# Side-chain replacements in a nanobody directed at a DUF4873 domain

A protein surface that mixes exposed hydrocarbon with charged groups sets a binder two competing tasks: it must shield the nonpolar side chains from water while leaving the charges solvated or suitably paired. The site considered here, on a DUF4873 domain-containing protein, is such a surface, with aliphatic and aromatic residues lying among arginines and glutamates on β-strands and their adjoining loops.

Target sequence: MEDDGYDGPAVVIVGEERFATRARLLGQFQPLDGRYRWYGRLAADEALTRLVGDRGAAVILRTEEGFAEGRIGEPDLWNRYRIEGESAPPFHVPFGVEDVEPADDH

Starting nanobody (VHH) sequence: EVQLVESGGGLVQPGRSLTLSCAASGFAVSKYFIGWYRQAPGKQRELVAAIENRRTWYADSVKGRFTISRDNAKNSIYLQMNSLRPEDTALYYCAREGLLLSPDGNSVWGQGTQVTVSS

A model of the two together, with the target as the first chain:
Amino acid sequence: MEDDGYDGPAVVIVGEERFATRARLLGQFQPLDGRYRWYGRLAADEALTRLVGDRGAAVILRTEEGFAEGRIGEPDLWNRYRIEGESAPPFHVPFGVEDVEPADDH
Amino acid sequence: EVQLVESGGGLVQPGRSLTLSCAASGFAVSKYFIGWYRQAPGKQRELVAAIENRRTWYADSVKGRFTISRDNAKNSIYLQMNSLRPEDTALYYCAREGLLLSPDGNSVWGQGTQVTVSS
């Protein structure tokens, strides 16, 4: 019934720049590769689009529930980026692998 | 009053190690996203390591060489820097990011500690 996810305020960090936005995210465990995958959409942000364009970038996405590295690519026709990432998501997941995701990265 | 004070910088030879310290007062380091940033001459400031709760993150340029850690009893954040390279030469800052519900993101920065890696 319920999927893992987040819908709310977020901050995107790219280099030294920070962009307040909103993120709508989903995630689920991927049995084939044994990794948690998360993805979603960032609200339209003209300044972020001006910085990144269609080149793509690795970013830090902060939410009220955590943070994670993700990747954005080309924005859509409405200047909204899709974002995706693996392993621990930037939001709370009900008890499971994500809470045990190696905070120490090993 | 909310403060961050960095220490531990210095001049070291390539391949050596340094530990930077960031002592916080006026807030609990355990409750915030804390990052180590660096700024080399003529370059923009960049985040190199971050910690929030039990999660850490490292920039690719330092991954495997730098380790961020937190000591809640001492209210301090550390950056262990191993295998230092000349390109690690920079002014290193620790910074507390604002809580997400504070839209201005009232960041608090220290004054920085210089790390110089040179033969």

All structures are predicted, and every change in binding is calculated from them rather than measured. Numbering is sequential along each chain and follows no antibody scheme. Each mutant is built on and compared with the current lead, initially the starting nanobody. Residues belong to the nanobody unless assigned to the target.

## 1. I51W+L100V

I51 in CDR2 only grazes target F67, whereas L100 in CDR3 lies against target P9, A10, V11, R62, T63 and E64. The double mutant is a poorer predicted binder and is set aside. No reliable complex is obtained. Valine may be too short for the patch that leucine covers, but the bulky tryptophan could equally be responsible.

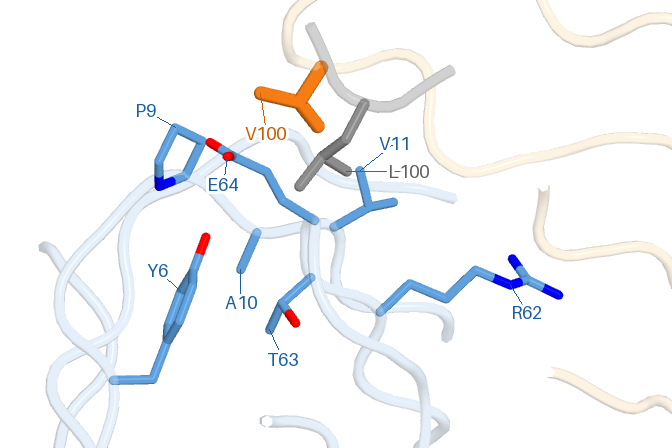
L100V (old side chain gray, new orange) beside target Y6, P9, A10, V11, R62, T63 and E64 (blue). Only one of the repeated predictions is pictured each time, with dashes for its possible hydrogen bonds; only those that persist from model to model count as bonds in the text.

## 2. W57L

W57 in CDR2 rests on target I60, F67 and E69 and hydrogen-bonds to that glutamate. With leucine, computed binding goes down. The mutant cannot be placed with confidence, but leucine has neither the broad face nor the NH donor of the indole, and either loss could matter.

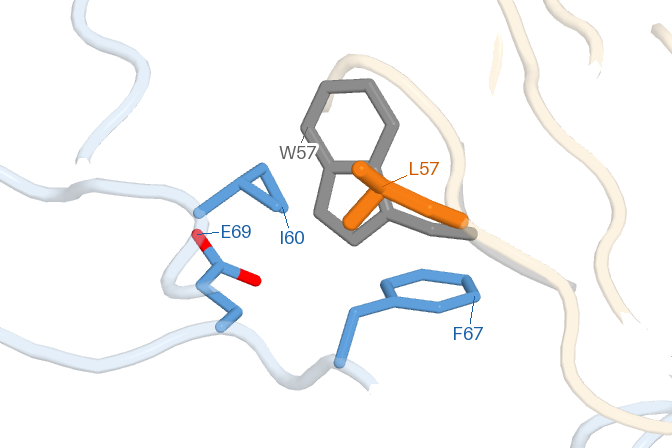
W57L, laid onto the lead's pose, with target I60, F67 and E69.

## 3. F33V+T56D

F33 in CDR1 contacts target I13, R62 and F67, while T56 in CDR2 merely brushes target F67. The calculation disfavors the pair and leaves the binding geometry uncertain. Loss of the aromatic ring is a plausible cause, although its effect cannot be separated from that of the new carboxylate.

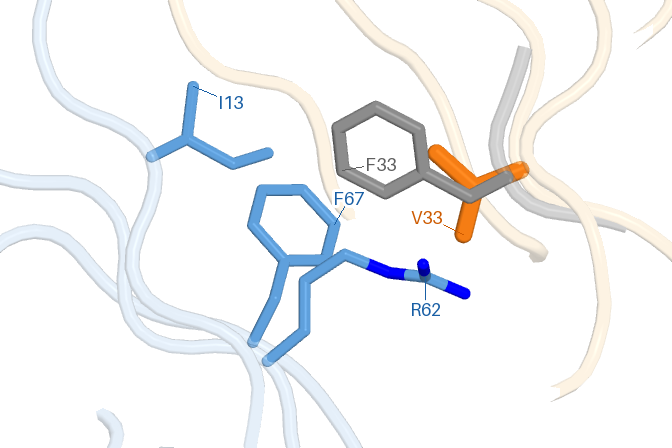
F33V, superimposed on the lead's pose, with target I13, R62 and F67.

## 4. G105L

G105 in CDR3 makes no persistent contact with the target. Computed binding goes up with leucine, and this mutant becomes the current lead. L105 also lacks a stable partner, though framework R45 now leans against target E16. The benefit may be indirect, perhaps because replacing glycine restricts the loop.

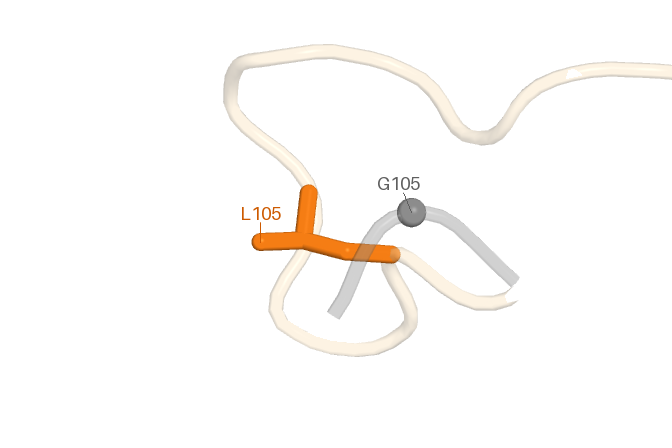
G105L, with no target residue near enough to draw.

## 5. L101G+S107P

Within CDR3, L101 touches target E64 and S107 has only marginal contact with target R18. The mutant is a far better predicted binder and takes over as the current lead.

The nanobody shifts on the site. G101 makes no lasting contact, P107 settles against target R18, and L105 reaches target A20, while Y37 and E97 lose their packing against target R18. Glycine may permit a new turn while proline stiffens the loop, but the gain can be assigned only to the pair.

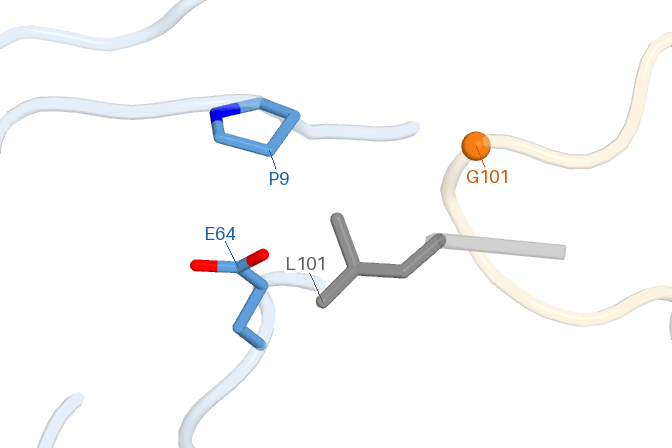
L101G with target P9 and E64.

## 6. W57K

In the new lead, W57 still covers target I60, F67 and E69 and retains its hydrogen bond. Lysine is strongly disfavored by the calculation, and no dependable pose emerges. The chance of an ion pair with target E69 apparently cannot compensate for losing the indole.

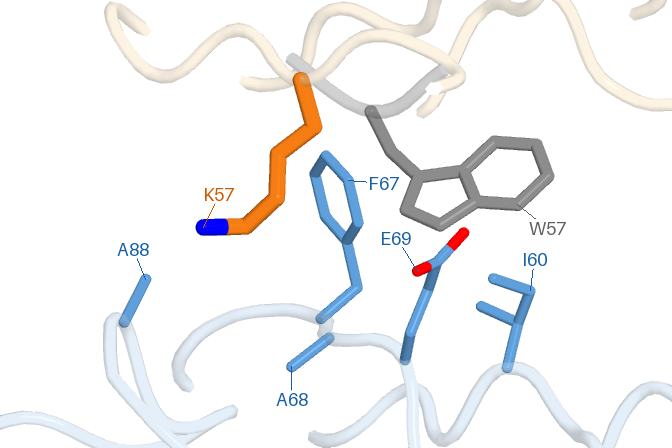
W57K with target I60, F67, A68, E69 and A88.

## 7. F33D+L100R

F33 now meets target I13, I60, R62 and F67, and L100 meets target A10, V11, R62, T63 and E64. Computed binding goes down sharply when both are replaced. The complex is poorly defined. Each replacement puts a charge against partly nonpolar surface, where shedding water is probably costly, but their separate contributions are unknown.

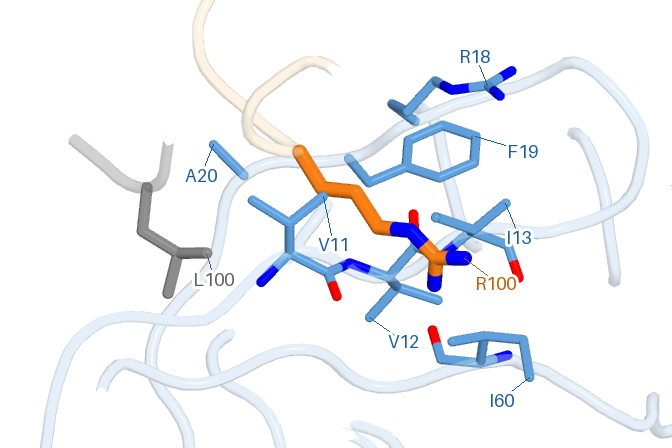
L100R, laid onto the lead's pose, with target V11, V12, I13, R18, F19, A20 and I60.

## 8. W57I

A β-branched side chain replaces the indole that spans target I60, F67 and E69. The change is predicted to be highly deleterious. I57 touches target F67, A68 and E69 but loses target I60 and the hydrogen bond, and F33 parts from target I13. Together with the leucine and lysine results, this suggests that the position needs tryptophan's combination of area, flatness and hydrogen bonding.

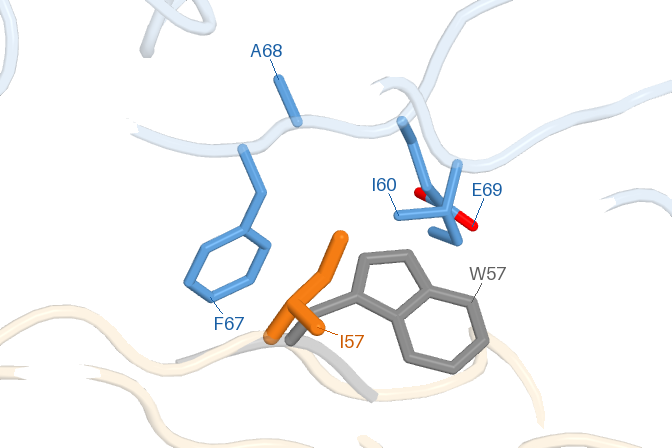
W57I with target I60, F67, A68 and E69.

## 9. A50M+R54Y

In CDR2, A50 abuts target F67, and R54 skims target E101, P102 and A103. The result is a much poorer predicted binder. M50 keeps the contact with target F67 and Y54 finds no regular partner. The pose moves, bringing L105 to target V11 and taking F33 off target I13 and I60. Methionine may crowd a space suited to alanine, though a role for the tyrosine cannot be excluded.

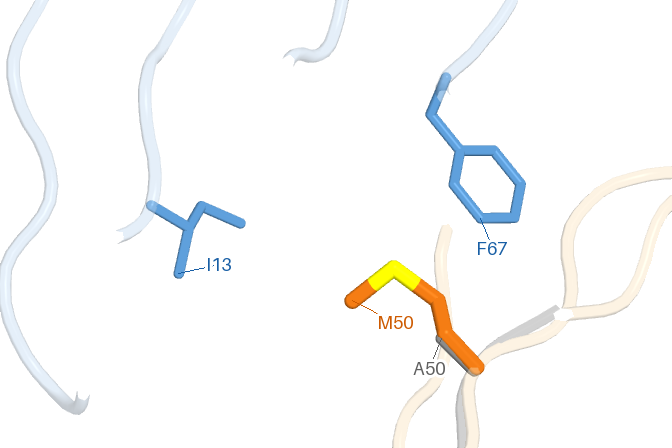
A50M with target I13 and F67.

## 10. E52Q

E52 in CDR2 lies alongside target F67. Its replacement by glutamine is predicted to be neutral, and the lead keeps glutamate. Q52 makes the same contact, suggesting that the charge contributes little here.

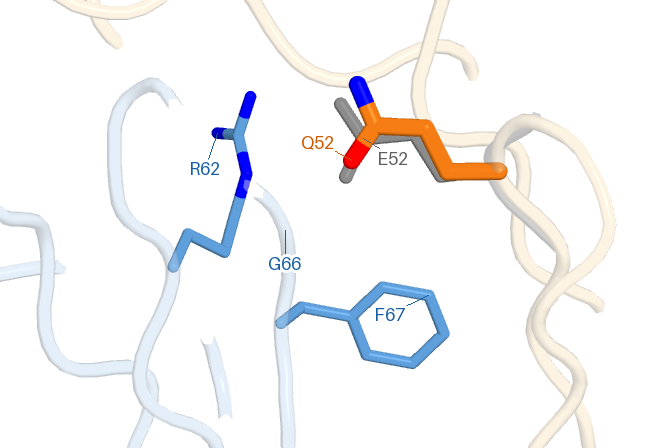
E52Q with target R62, G66 and F67.

## 11. R55Y

R55 in CDR2 hydrogen-bonds to the backbone of target F67 and P89 and rests against target F67 and A88. Tyrosine is disfavored by the calculation. Y55 retains only the packing with target F67, and F33 loses target I13. The rigid ring may fit poorly and disturb neighboring contacts.

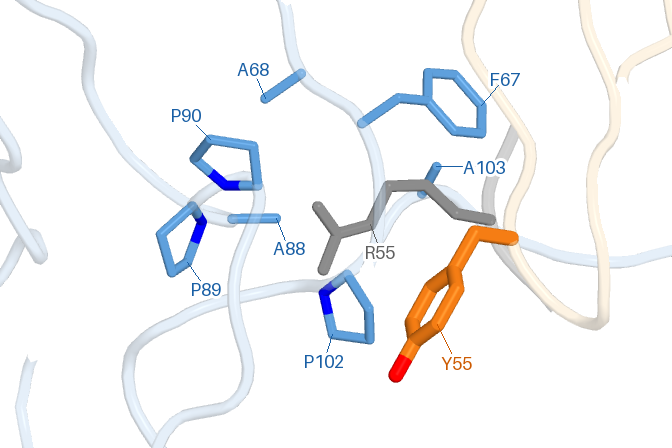
R55Y with nearby target residues, including F67, A88 and P89.

## 12. R55N+L105R

This mutant alters both R55, with its bonds to the target backbone, and L105, which now lies across target R18, F19 and A20. Computed binding goes down steeply. N55 touches only target F67, and R105 has no settled contact. In the shifted pose, E97 regains packing with target R18, but F33 loses target I60. Repulsion between R105 and target R18 is one possible cause, though neither replacement is isolated.

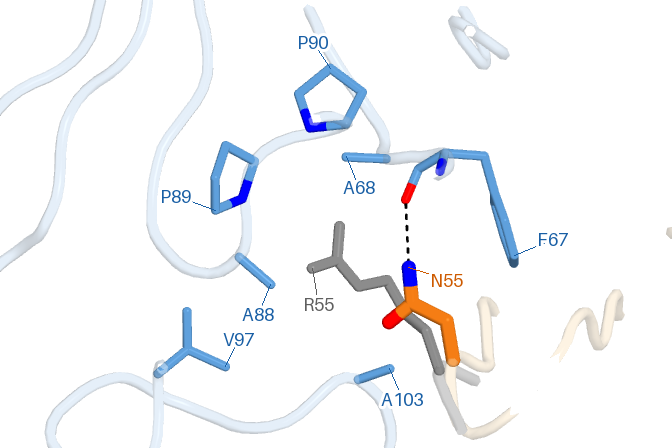
R55N with nearby target residues, including F67, A88 and P89.

## 13. G98N

G98 in CDR3 forms a backbone hydrogen bond with target R62. Asparagine is predicted to be beneficial, and the mutant becomes the current lead. The backbone bond persists, and neighboring E97 gains packing against target R18 and R62. Since the new side chain adds no contact of its own, it probably acts through the shape of the loop.

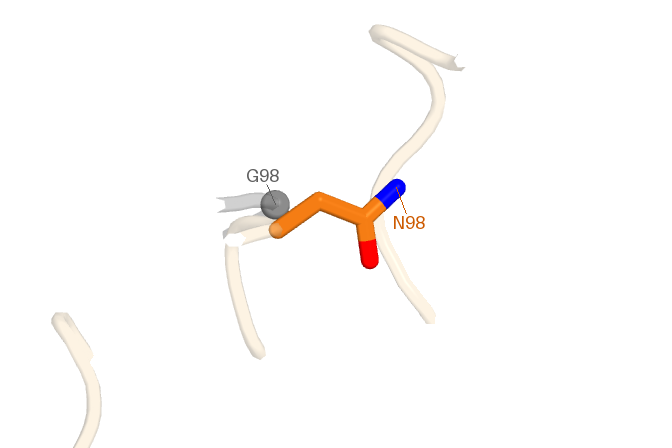
G98N, with no target residue near enough to draw.

## 14. R55V

In this lead, R55 adds a salt bridge with target E98 to its contacts with target F67, A88 and P89. Valine leaves computed binding essentially unchanged and is not carried forward. V55 touches only target F67, so the arginine's polar bonds seem to bring little net benefit, perhaps because water competes for them.

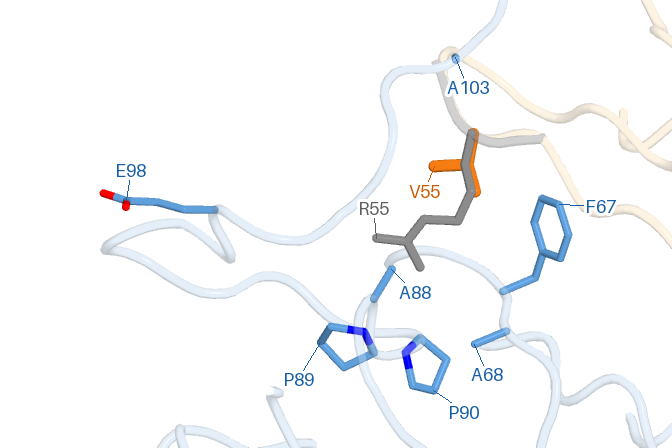
R55V with nearby target residues, including F67, A88, P89 and E98.

## 15. R55Y with N98 present

Tyrosine again replaces R55, which here engages both the target backbone and target E98. The replacement is predicted to be deleterious, as before. Y55 contacts only target F67. Valine gives up the same bonds without penalty, so the ring's bulk or shape is the likelier cause.

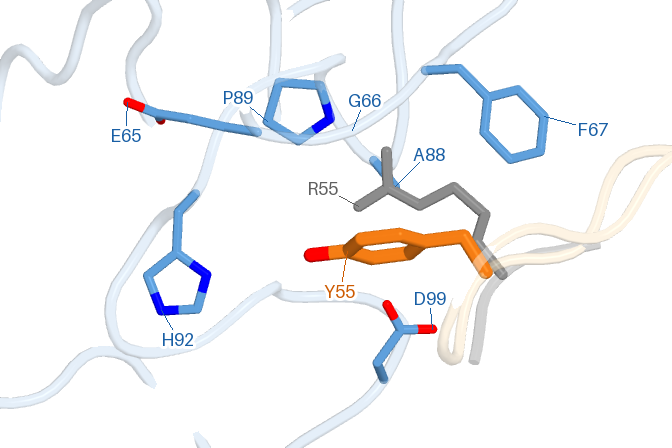
R55Y with target E65, G66, F67, A88, P89, H92 and D99.

## 16. N53G

N53 in CDR2 has no consistent partner on the target. The calculation is indifferent to glycine here, and the lead stays as it is. G53 is likewise unengaged, as expected of a position that contributes little to the interface.

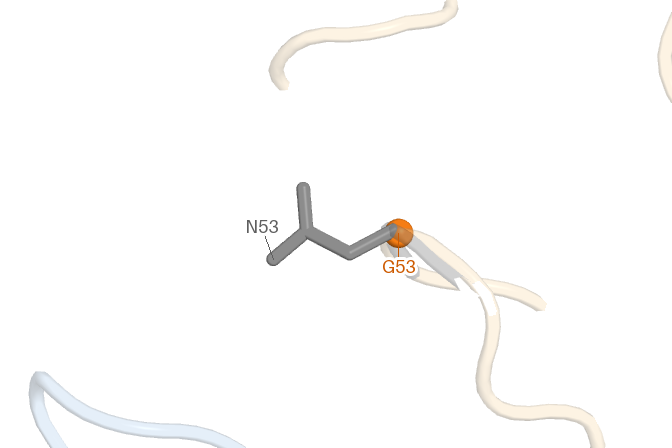
N53G, with no target residue near enough to draw.

## 17. R55K

Lysine replaces the arginine that reaches target F67, A88, P89 and E98. Predicted binding is about the same, so arginine is retained. K55 lies against target F67 and hydrogen-bonds to the backbone of target F67 and A88. The salt bridge is absent, which again suggests that it is dispensable.

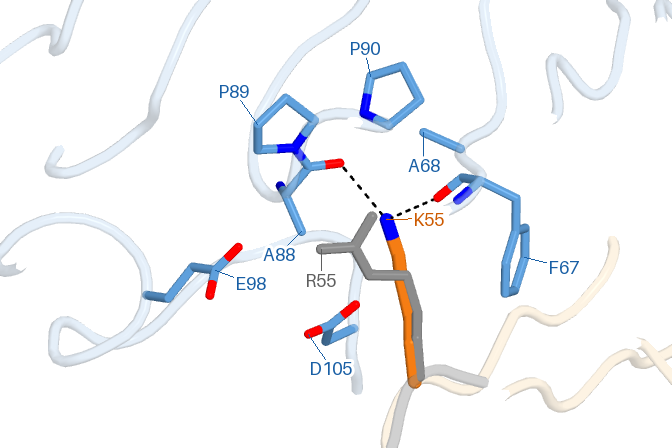
R55K with nearby target residues, including F67, A88, P89 and E98.

## 18. F33E

F33, whose ring sits among target I13, I60, R62 and F67, is here replaced on its own. Glutamate makes a far poorer predicted binder. E33 forms a salt bridge with target R62 and still touches target F67, but leaves both isoleucines. R45 also loses its salt bridge to target E16, and E97 its packing with target R18. The new ion pair appears a poor exchange for nonpolar burial, consistent with the mutants containing V33 or D33.

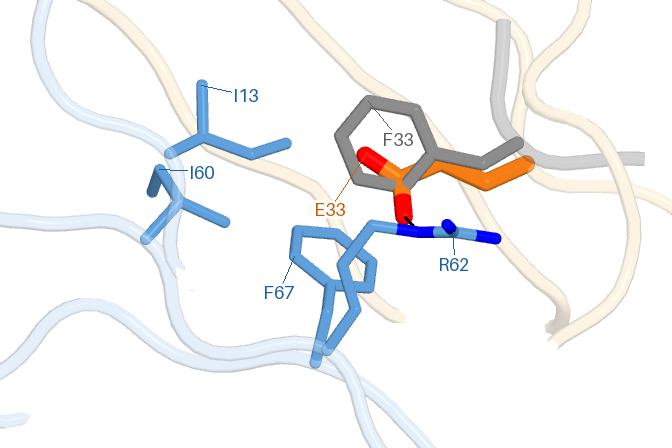
F33E with target I13, I60, R62 and F67.

## 19. P107G

P107 in CDR3 sits against target R18. The calculation strongly disfavors glycine and yields no trustworthy arrangement of the complex. The proline probably matters for its contact, its restraint on the backbone, or both. This supports a role for S107P in mutant 5, although glycine is not equivalent to the original serine.

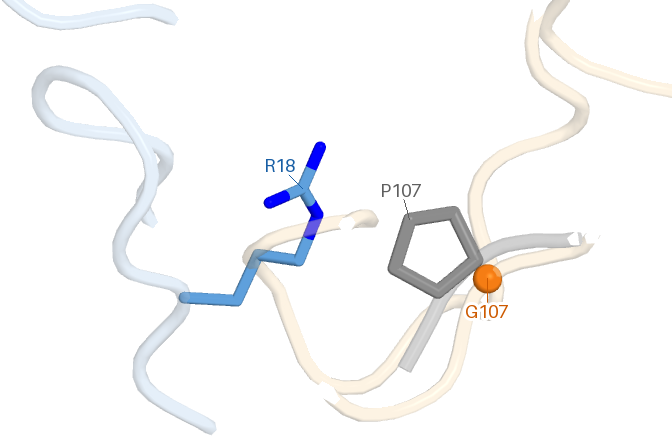
P107G, overlaid on the lead's pose, with target R18.

## The final design and the preferences of the site

The best design overall is mutant 13, which carries G98N+L101G+G105L+S107P, all in CDR3. It is a far better predicted binder than the starting nanobody, and its interface is modelled with confidence.

Final sequence: EVQLVESGGGLVQPGRSLTLSCAASGFAVSKYFIGWYRQAPGKQRELVAAIENRRTWYADSVKGRFTISRDNAKNSIYLQMNSLRPEDTALYYCARENLLGSPDLNPVWGQGTQVTVSS

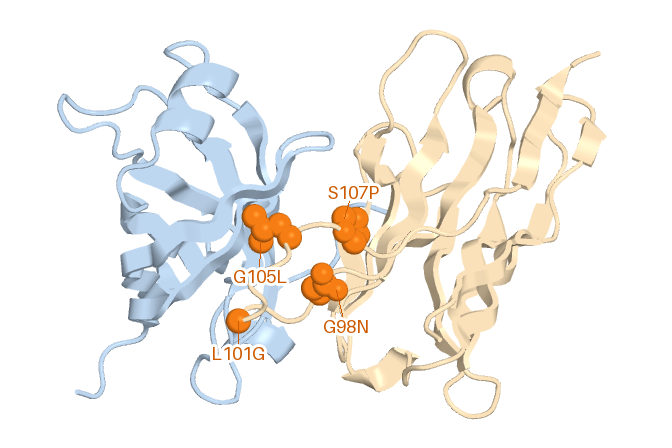
The final complex, with the target pale blue, the nanobody pale orange and the side chains that differ from the start as orange spheres.

The predictions favor aromatic cover for the patch around target I13, I60 and F67: phenylalanine at nanobody position 33, and tryptophan at 57, where it also hydrogen-bonds to target E69. In CDR3 they favor proline at 107 against target R18, leucine at 105 across target R18 to A20, and asparagine over glycine at 98, with the backbone bond to target R62 preserved. Alanine at 50 and leucine at 100 also appear worth keeping, though that evidence comes only from double mutants. Y37 and E97 make polar contacts with target R18, and R45 with target E16, but these positions are untested.

There is more freedom elsewhere in CDR2, where the calculation accepts glutamine at 52, glycine at 53, and valine or lysine at 55. It argues against tyrosine at 55, glycine at 107 and smaller or charged side chains at 33 and 57, even where the target offers an opposite charge nearby.